Client: The target is a 9-O-acetylesterase from Bacteroidales.

Target sequence: MIARAKTYGEKLPYSGPIYRSHQIVGNKIILSFDHTDGGLKSSDGKELKGFAIAGRNHEFHWAKAEIDGDKIIVSAPEAVPYPVAVRYAWANNPVCNLYNGAGLPASPFRTDDWRGITQKD

Starting nanobody sequence: QVQLQESGGGLVQAGDSLRLSCAASGRTFSIFRLGWFRQAPGKEREFVAASFVSNRIADSVKGRFTISRNNAKNTVYLQMNSLKPEDTAVYYCVASSSVTFREIRNPEYIDYWGQGTQVTVSS

The two are predicted to dock like this:
């Protein structure tokens, strides 16, 4: 399977969404992805899980995340009114459900390069 | 504080088109989910459309209404095509800092309301 994809320049259907970049917009962070074949989806059609957000104190709180077009909007406005970073599935044995329309899951990612602070909450 | 001013309402015939505009005063327009509610005579206010990165349209007007926004001009628009007498209502521009589009559908999550513009569609 993998060798065939290399040979013809075909898409590599074995990848789910890959984090590309983020933008801070007020109390929200907007995430952009590559490999969104068939769009971004949650595995059960319900609210996205596994997203955490932090402000300048580097303390992560669980966050709400919504698919909006080809982006994901992440926010926890009461706990983190001035966000600077987002992490997805960045924990041991995470509960997470982000997929693309090809049915492939996103791998864990983080937008920050901070040292290993365990997520709080 | 954000102030919202609607324009473009009026009296039209069934089948006509109408475009509503909403100008927002304020420095940071792009942080809000913007949208439209309407209130028909004797009815509760109902969600019509909302816009942030992408758009949401109420099922009752899907295919006839579209929403767009211009963050540089602090303006949101509602294009209403194939108008029906059932579309007669006061249309309110709304802004919300809420987390999700689901929350904006509930009037309690609306931070700012415009004064409303009357749209009347005659048979």
């Amino acid at each position: 399977m993998i060798a065939r994809a290399k040979t013809y320049g075909e898409k590599l259907p074995y990848s789910g969404p890959i984090y590309r970049s983020h933008q801070i917009v007020g109390n929200k962070i907007i995430l952009s992805f590559d490999h969104t074949d068939g769009g971004l989806k949650s595995s059960d059609g319900k609210e996205l899980k596994g997203f955490a957000i932090a402000g300048r104190n580097h303390e992560f709180h669980w966050a709400k995340a919504e698919i909006d077009g080809d982006k994901i909007i992440v926010s926890a406005p009461e706990a983190v009114p001035y966000p600077v970073a987002v992490r997805y599935a960045w924990a041991n044995n995470p509960v997470c459900n982000l997929y693309n329309g090809a049915g492939l899951p996103a791998s864990p990612f983080r937008t920050d390069d901070w040292r290993g602070i365990t997520q709080k909450d | 504080q954000v102030q919202l001013q609607e324009s473009g309402g009026g009296l039209v015939q069934a089948g006509d088109s109408l475009r509503l505009s909403c100008a927002a005063s304020g420095r940071t327009f792009s942080i809000f989910r913007l949208g439209w509610f309407r209130q028909a005579p004797g009815k509760e206010r109902e969600f019509v459309a909302a816009s942030f990165v992408s758009n949401r349209i109420a099922d009752s007007v899907k295919g006839r209404f579209t929403i767009s926004r211009n963050n540089a001009k602090n303006t949101v628009y509602l294009q209403m095509n194939s108008l029906k007498p059932e579309d007669t209502a006061v249309y309110y521009c709304v802004a919300s800092s809420s987390v999700t589009f689901r929350e904006i559908r509930n009037p309690e999550y609306i931070d700012y309301w415009g004064q409303g513009t009357q749209v009347t569609v005659s048979s």

Consultant: All the structures and binding effects we discuss are computed predictions, not measurements.

Client: Numbering sequentially along each chain, how does Ile31→Phe/Arg33→Tyr/Ser54→His in the nanobody change binding?

Consultant: It erodes predicted binding, so the starting sequence remains our working design. There, Ile31 rests against target Val25 and Gly26, Arg33 forms salt bridges with target Glu66 and Asp68, and Ser54 hydrogen-bonds to Asp68. The variant has no reliable pose, but lost charge or added bulk could be responsible.

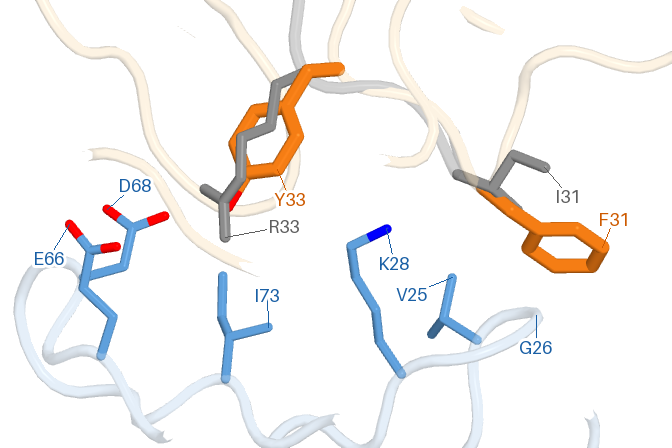
Ile31→Phe and Arg33→Tyr, with old side chains gray, new ones orange, and target residues including Val25, Glu66 and Asp68 blue. In every panel, a dashed line is a polar contact in that particular model; the text goes by what most predictions agree on, which may be fewer bonds.

Client: With Ile31→Leu/Phe52→Trp/Thr100→Asn, does the binder become less sticky?

Consultant: Yes, it is predicted to be less sticky. Phe52 lies against target Lys28, Ile30 and Ile73, and Thr100 against target Glu66. Tryptophan may be too large for that mostly hydrophobic patch, though the new contacts are uncertain.

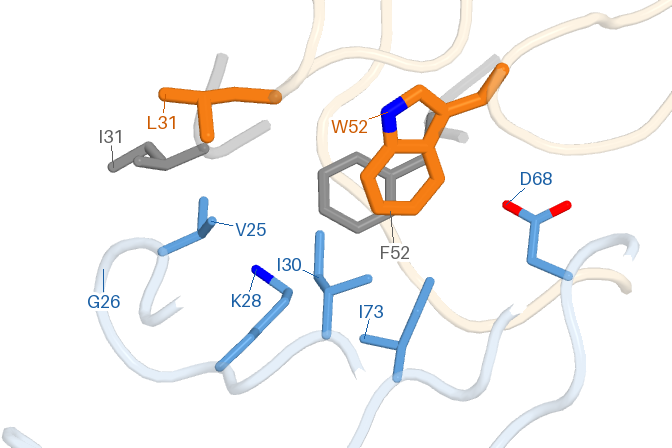
Phe52→Trp and Ile31→Leu with target Val25, Lys28, Ile30 and Ile73.

Client: Does Ile31→Thr/Thr100→Ser gain or lose affinity compared with the working design?

Consultant: It loses predicted affinity. Both mutations trim side chains that touch the target, at Val25 and Gly26 and at Glu66 respectively. Without a dependable pose, the cause stays open.

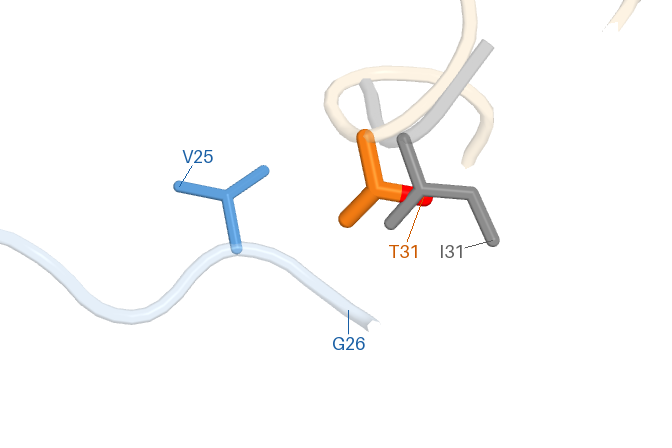
Ile31→Thr beside target Val25 and Gly26.

Client: Briefly, what does Ile31→Leu/Arg56→Asn/Phe101→His do to binding?

Consultant: It weakens modelled binding. In the working design, Arg56 pairs with target Asp68, while Phe101 leans on target Glu66 and Asp68. The variant cannot be placed with confidence, and no single mutation can be blamed.

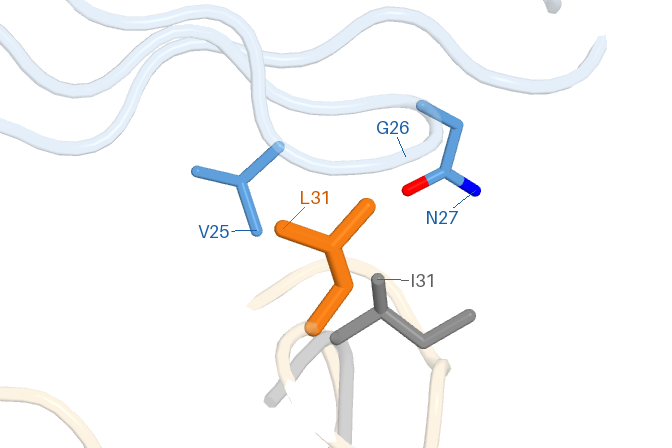
Ile31→Leu, overlaid on the earlier pose, with target Val25, Gly26 and Asn27.

Client: Is the binder less sticky with Ser97→Asp/Val99→Ile/Thr100→Ser?

Consultant: No, it is predicted to be stickier, and this becomes the working design. Where Ser97 has a backbone hydrogen bond to target Lys28, Asp97 makes a salt bridge with it and hydrogen-bonds to target Asn27. Ile99 keeps valine's contacts with target Lys64 and Ser75 and also reaches Lys28, Ala65, Glu66 and Ile73.

Target Glu66 is only grazed by Ser100, and loses its salt bridge to binder Arg33 and its backbone hydrogen bond with binder Phe101. The new charge pair and broader packing in CDR3 plausibly outweigh those losses.

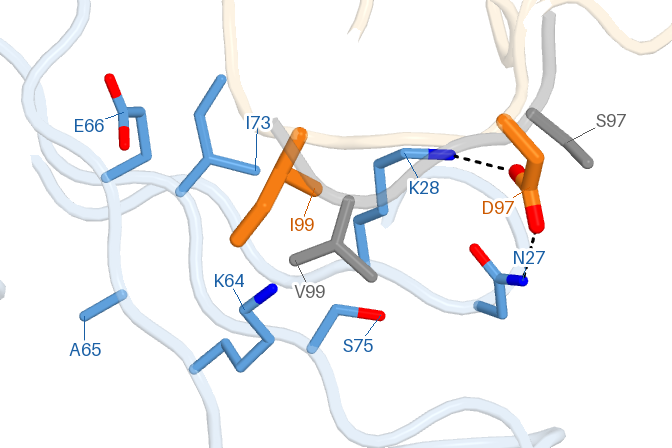
Val99→Ile and Ser97→Asp with target Asn27, Lys28, Lys64, Glu66 and Ile73.

Client: Does Ser54→Thr/Arg56→Phe/Phe101→Asn gain or lose affinity?

Consultant: Neither; predicted affinity is about the same, and the working design stays. Thr54 keeps a hydrogen bond to target Asp68 but drops serine's backbone-mediated bonds with Asp68 and Gly69. Arg56 only brushes target Ile67 here, and Phe56 finds no lasting partner. Asn101 largely gives up the packing on target Asp68. Binder Val53 loses a backbone bond, but extra packing by binder Ile31, Phe52 and Val53 may compensate.

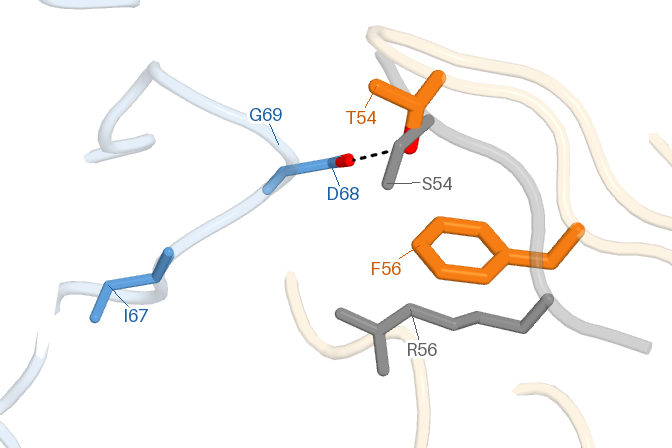
Ser54→Thr and Arg56→Phe with target Ile67, Asp68 and Gly69.

Client: How does Arg33→Gly/Phe52→Thr/Ile99→Phe change binding?

Consultant: It sharply erodes predicted binding, leaving no trustworthy pose. The step removes the charge that pairs Arg33 with target Asp68 and the ring that covers target Lys28, Ile30 and Ile73. Phe99 may also crowd the space isoleucine fills.

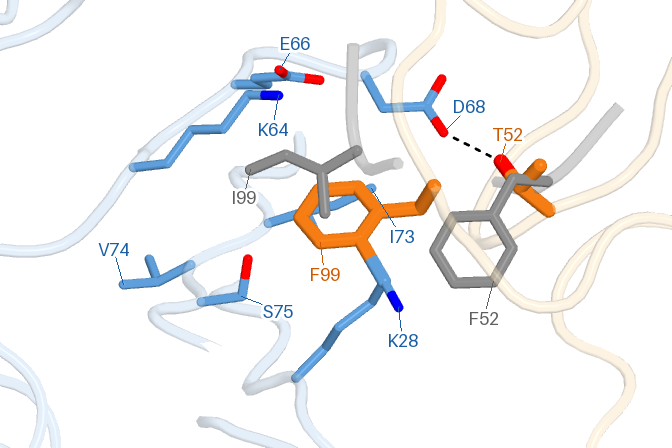
Ile99→Phe and Phe52→Thr with target Lys28, Lys64, Ile73 and Ser75.

Client: Does Leu34→Met/Ser96→Glu/Phe101→Pro make the binder less sticky?

Consultant: Yes, far less sticky in the prediction. Leu34 and Ser96 have no regular target contact, while Phe101 rests on target Asp68. A change in loop shape is conceivable, but the variant's placement is uncertain and the contacts don't explain so large a drop.

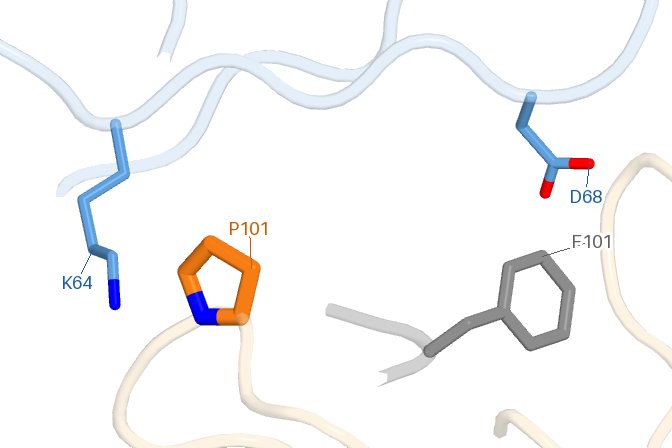
Phe101→Pro, overlaid on the earlier pose, with target Lys64 and Asp68.

Client: Is affinity gained or lost with Val53→Asn/Ser100→Arg/Glu103→Asn?

Consultant: Much of the predicted affinity is lost, and no clear pose emerges. Val53 nestles against target Ile30, Asp68 and Lys71, where polar asparagine may fit poorly. The step also removes Glu103's salt bridge to target Lys64 and puts a long, positive side chain where Ser100 skims target Glu66.

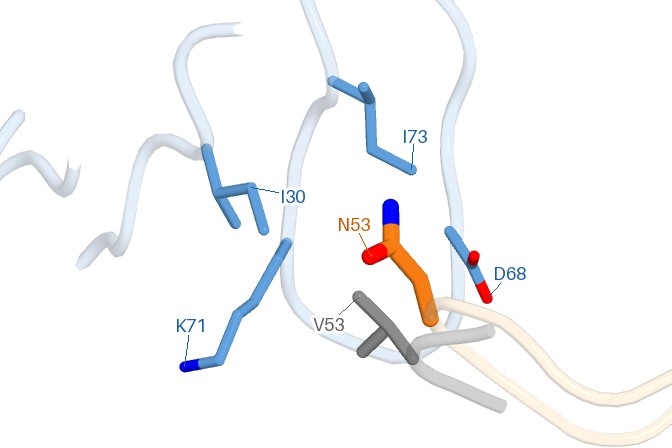
Val53→Asn, overlaid on the earlier pose, with target Ile30, Asp68, Lys71 and Ile73.

Client: What is the effect of Ser54→Asp/Asp97→Gly on binding?

Consultant: Computed binding falls steeply. Ser54 hydrogen-bonds to target Asp68 and Gly69, so aspartate there would face a like charge. Glycine cannot reproduce Asp97's side-chain bonds to target Asn27 and Lys28. Either could matter, though no reliable pose shows it.

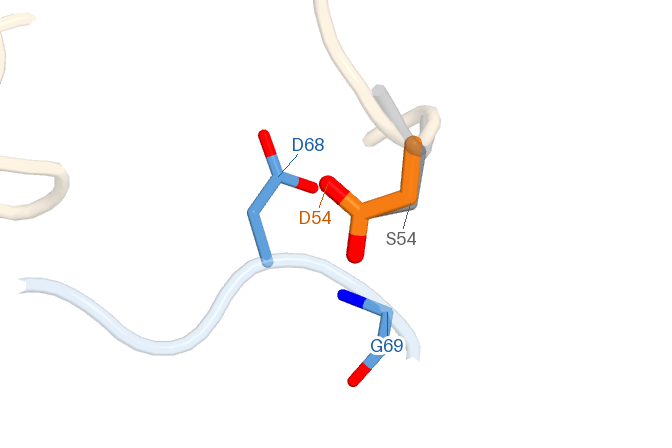
Ser54→Asp, overlaid on the earlier pose, with target Asp68 and Gly69.

Client: With Ile31→Thr/Phe101→Pro/Asn106→Arg, does the binder become less sticky?

Consultant: No, it is modelled as stickier, and all three carry forward. Thr31 keeps isoleucine's contact with target Val25 and backbone bond to Lys28, and adds Gly26. Pro101 rests on target Asp68 as phenylalanine does, and neither residue at binder position 106 steadily touches the target.

Elsewhere, binder Val53 gains packing on target Ile73, and binder Ser100 on target Glu66, while CDR2 gives up some contacts with target Ile30, Asp68 and Gly69. No mutation earns sole credit. Thr31 and Pro101 both appear in earlier losing steps, so context seems to matter.

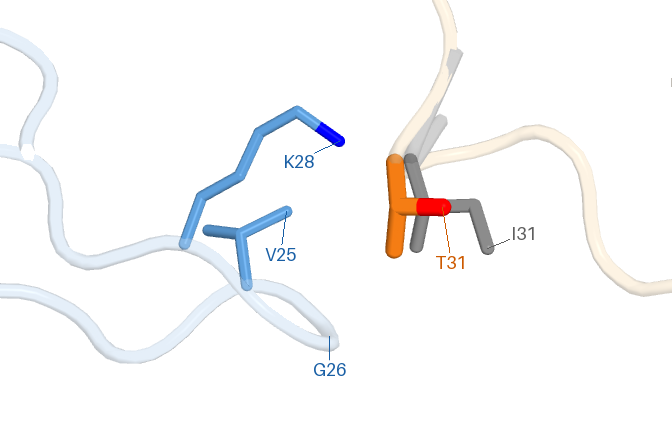
Ile31→Thr with target Val25, Gly26 and Lys28.

Client: Does Ser54→Lys/Arg56→Ser gain or lose affinity against the working design?

Consultant: It loses predicted affinity heavily. Both positions currently engage target Asp68, Ser54 through hydrogen bonds and Arg56 through a salt bridge. Lysine has a complementary charge but may be too long for serine's place; the variant's pose is unresolved.

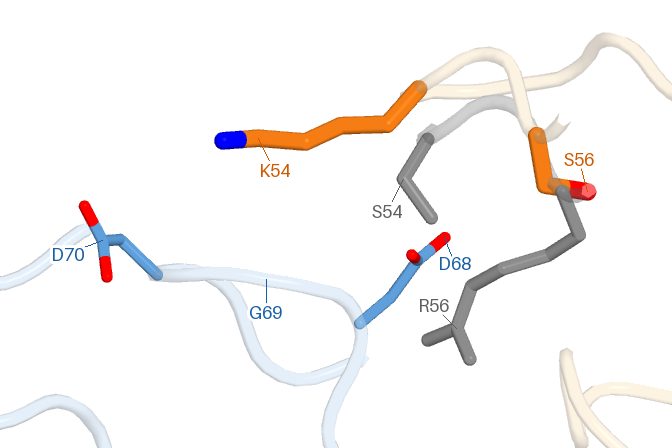
Ser54→Lys and Arg56→Ser with target Asp68, Gly69 and Asp70.

Client: How does Pro101→Ala change binding?

Consultant: It reduces predicted binding. Alanine gains a backbone hydrogen bond to target Glu66 but loses proline's packing on Asp68. This lone mutation shows that proline is preferred over alanine here, perhaps for that packing or because its ring stiffens the loop.

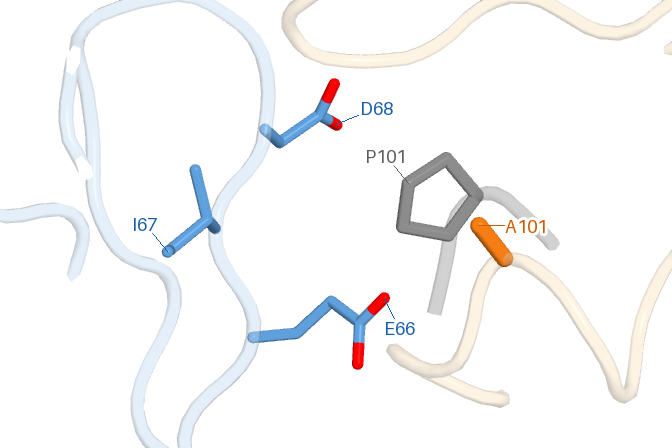
Pro101→Ala with target Glu66, Ile67 and Asp68.

Client: Is the binder less sticky with Arg56→Asn?

Consultant: No, it is expected to be stickier, and Asn56 joins the working design. Arginine's salt bridge to target Asp68 gives way to a glancing touch, so the contacts don't explain the gain. Exposed charge pairs often contribute little because water competes for both partners, which may be why this one is dispensable.

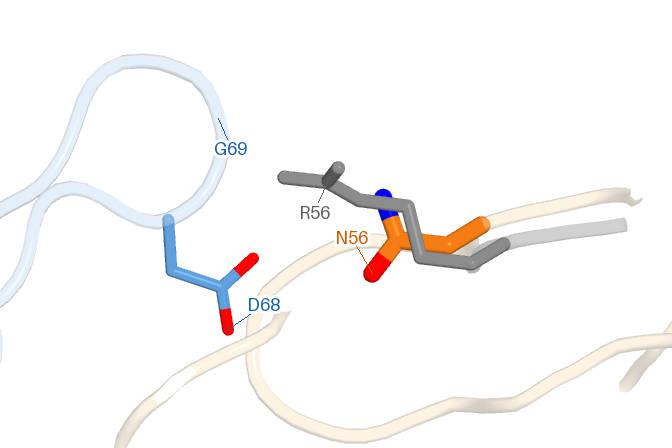
Arg56→Asn with target Asp68 and Gly69.

Client: Does affinity rise or fall with Val53→Tyr/Ile99→Trp?

Consultant: Predicted affinity falls a long way, with no convincing pose. Val53 fits against target Ile30, Asp68, Lys71 and Ile73, and Ile99 spans the target strands bearing Lys28, Lys64 and Ile73. Large rings probably overfill one or both sites.

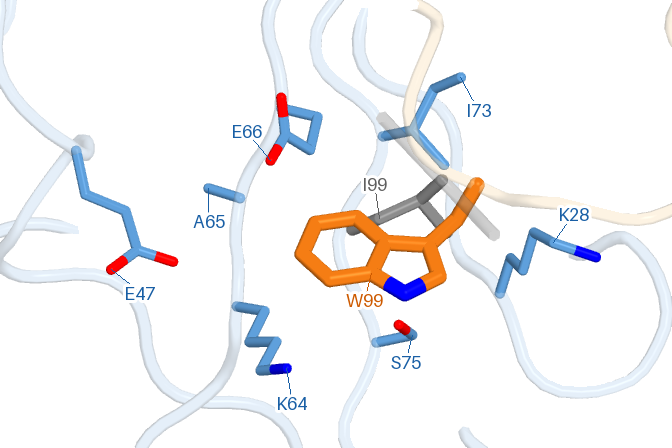
Ile99→Trp with target Lys28, Lys64, Glu66, Ile73 and Ser75.

Client: How does Leu34→Met/Ile110→Val affect binding?

Consultant: It boosts predicted binding, and both mutations are kept. Neither position holds a lasting target contact before or after. Binder Thr31 picks up packing on target Gly26 again, hinting at an indirect shift in the loops, but the contacts offer no firm explanation.

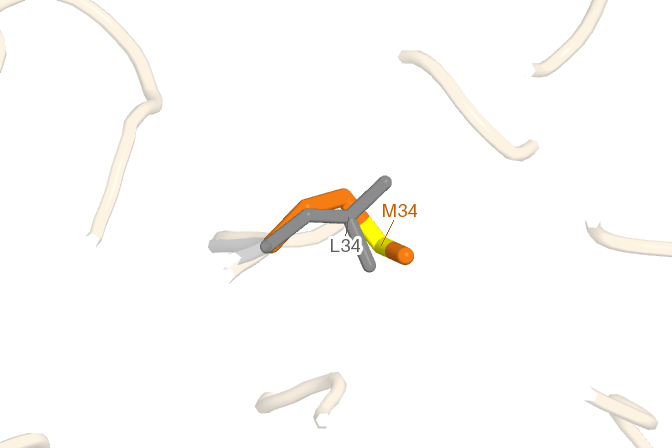
Leu34→Met, with no target residue near enough to draw.

Client: Does Ile57→Tyr/Ser100→Arg leave the binder less sticky?

Consultant: Yes, much less sticky by prediction. Binder position 57 has no steady target contact either way. Arg100 keeps serine's packing on target Glu66 and adds a salt bridge, but sits near the like charge of target Lys64. Binder Arg102 loses its own bridge to Glu66, while binder Ile99 and Thr31 lose target Ala65 and Gly26 respectively. The new charge pair may simply displace an existing one while adding repulsion.

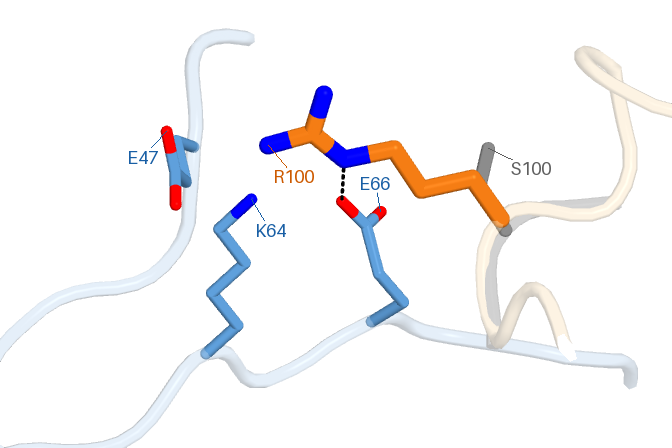
Ser100→Arg with target Glu47, Lys64 and Glu66.

Client: Does Thr31→Phe/Ser54→Trp/Arg102→Lys gain or lose affinity?

Consultant: It loses a great deal of computed affinity. Rings replace small residues at target Val25 and Gly26 and at target Asp68, and lysine may not reproduce Arg102's pairing with target Glu66. Crowding is plausible, but the pose is too uncertain to confirm it.

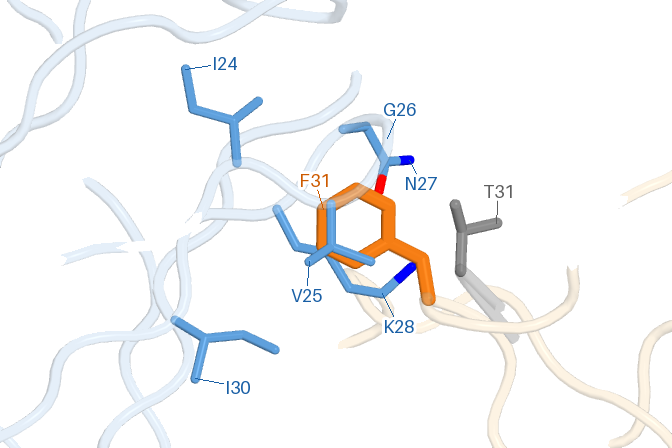
Thr31→Phe, overlaid on the earlier pose, with target Val25, Gly26 and Lys28.

Client: Which design comes out best overall?

Consultant: The one carrying Ile31→Thr/Leu34→Met/Arg56→Asn/Ser97→Asp/Val99→Ile/Thr100→Ser/Phe101→Pro/Asn106→Arg/Ile110→Val. It is predicted to bind far better than the start, with a confidently modelled interface.

Its sequence is: QVQLQESGGGLVQAGDSLRLSCAASGRTFSTFRMGWFRQAPGKEREFVAASFVSNNIADSVKGRFTISRNNAKNTVYLQMNSLKPEDTAVYYCVASDSISPREIRRPEYVDYWGQGTQVTVSS

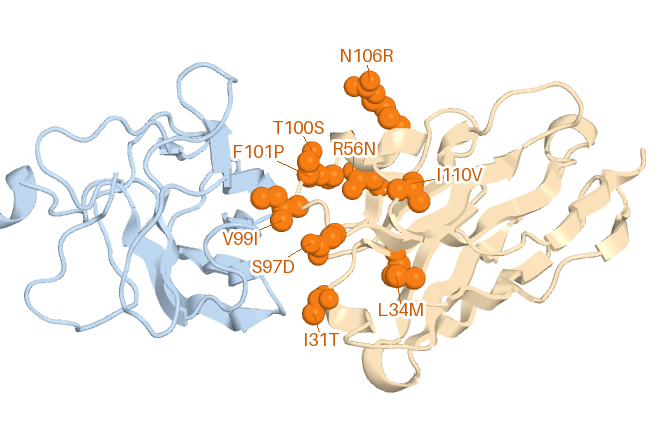
The whole final complex, with the target pale blue, the binder pale orange, and side chains that differ from the start as orange spheres.

Client: What does this target want from a binder?

Consultant: The predictions favor moderately sized hydrophobic side chains against the target's strands, with binder Phe52, Val53 and Ile99 all meeting target Ile73. Around them, they favor matched charges: binder Asp97 and Glu103 opposite target Lys28 and Lys64, and binder Arg33 and Arg102 opposite target Asp68 and Glu66. Small polar residues complete the interface, with binder Thr31 at target Val25 and Gly26, Ser54 at target Asp68, and Ser100 at target Glu66.

Only two preferences rest on single mutations: proline over alanine at binder position 101, and asparagine over arginine at 56. The rest are inferred from contacts and combined changes. With that caution, the predictions favor avoiding large rings at binder positions 31, 53, 54 and 99, either charge at 54, and arginine at 100, even though it offers a salt bridge.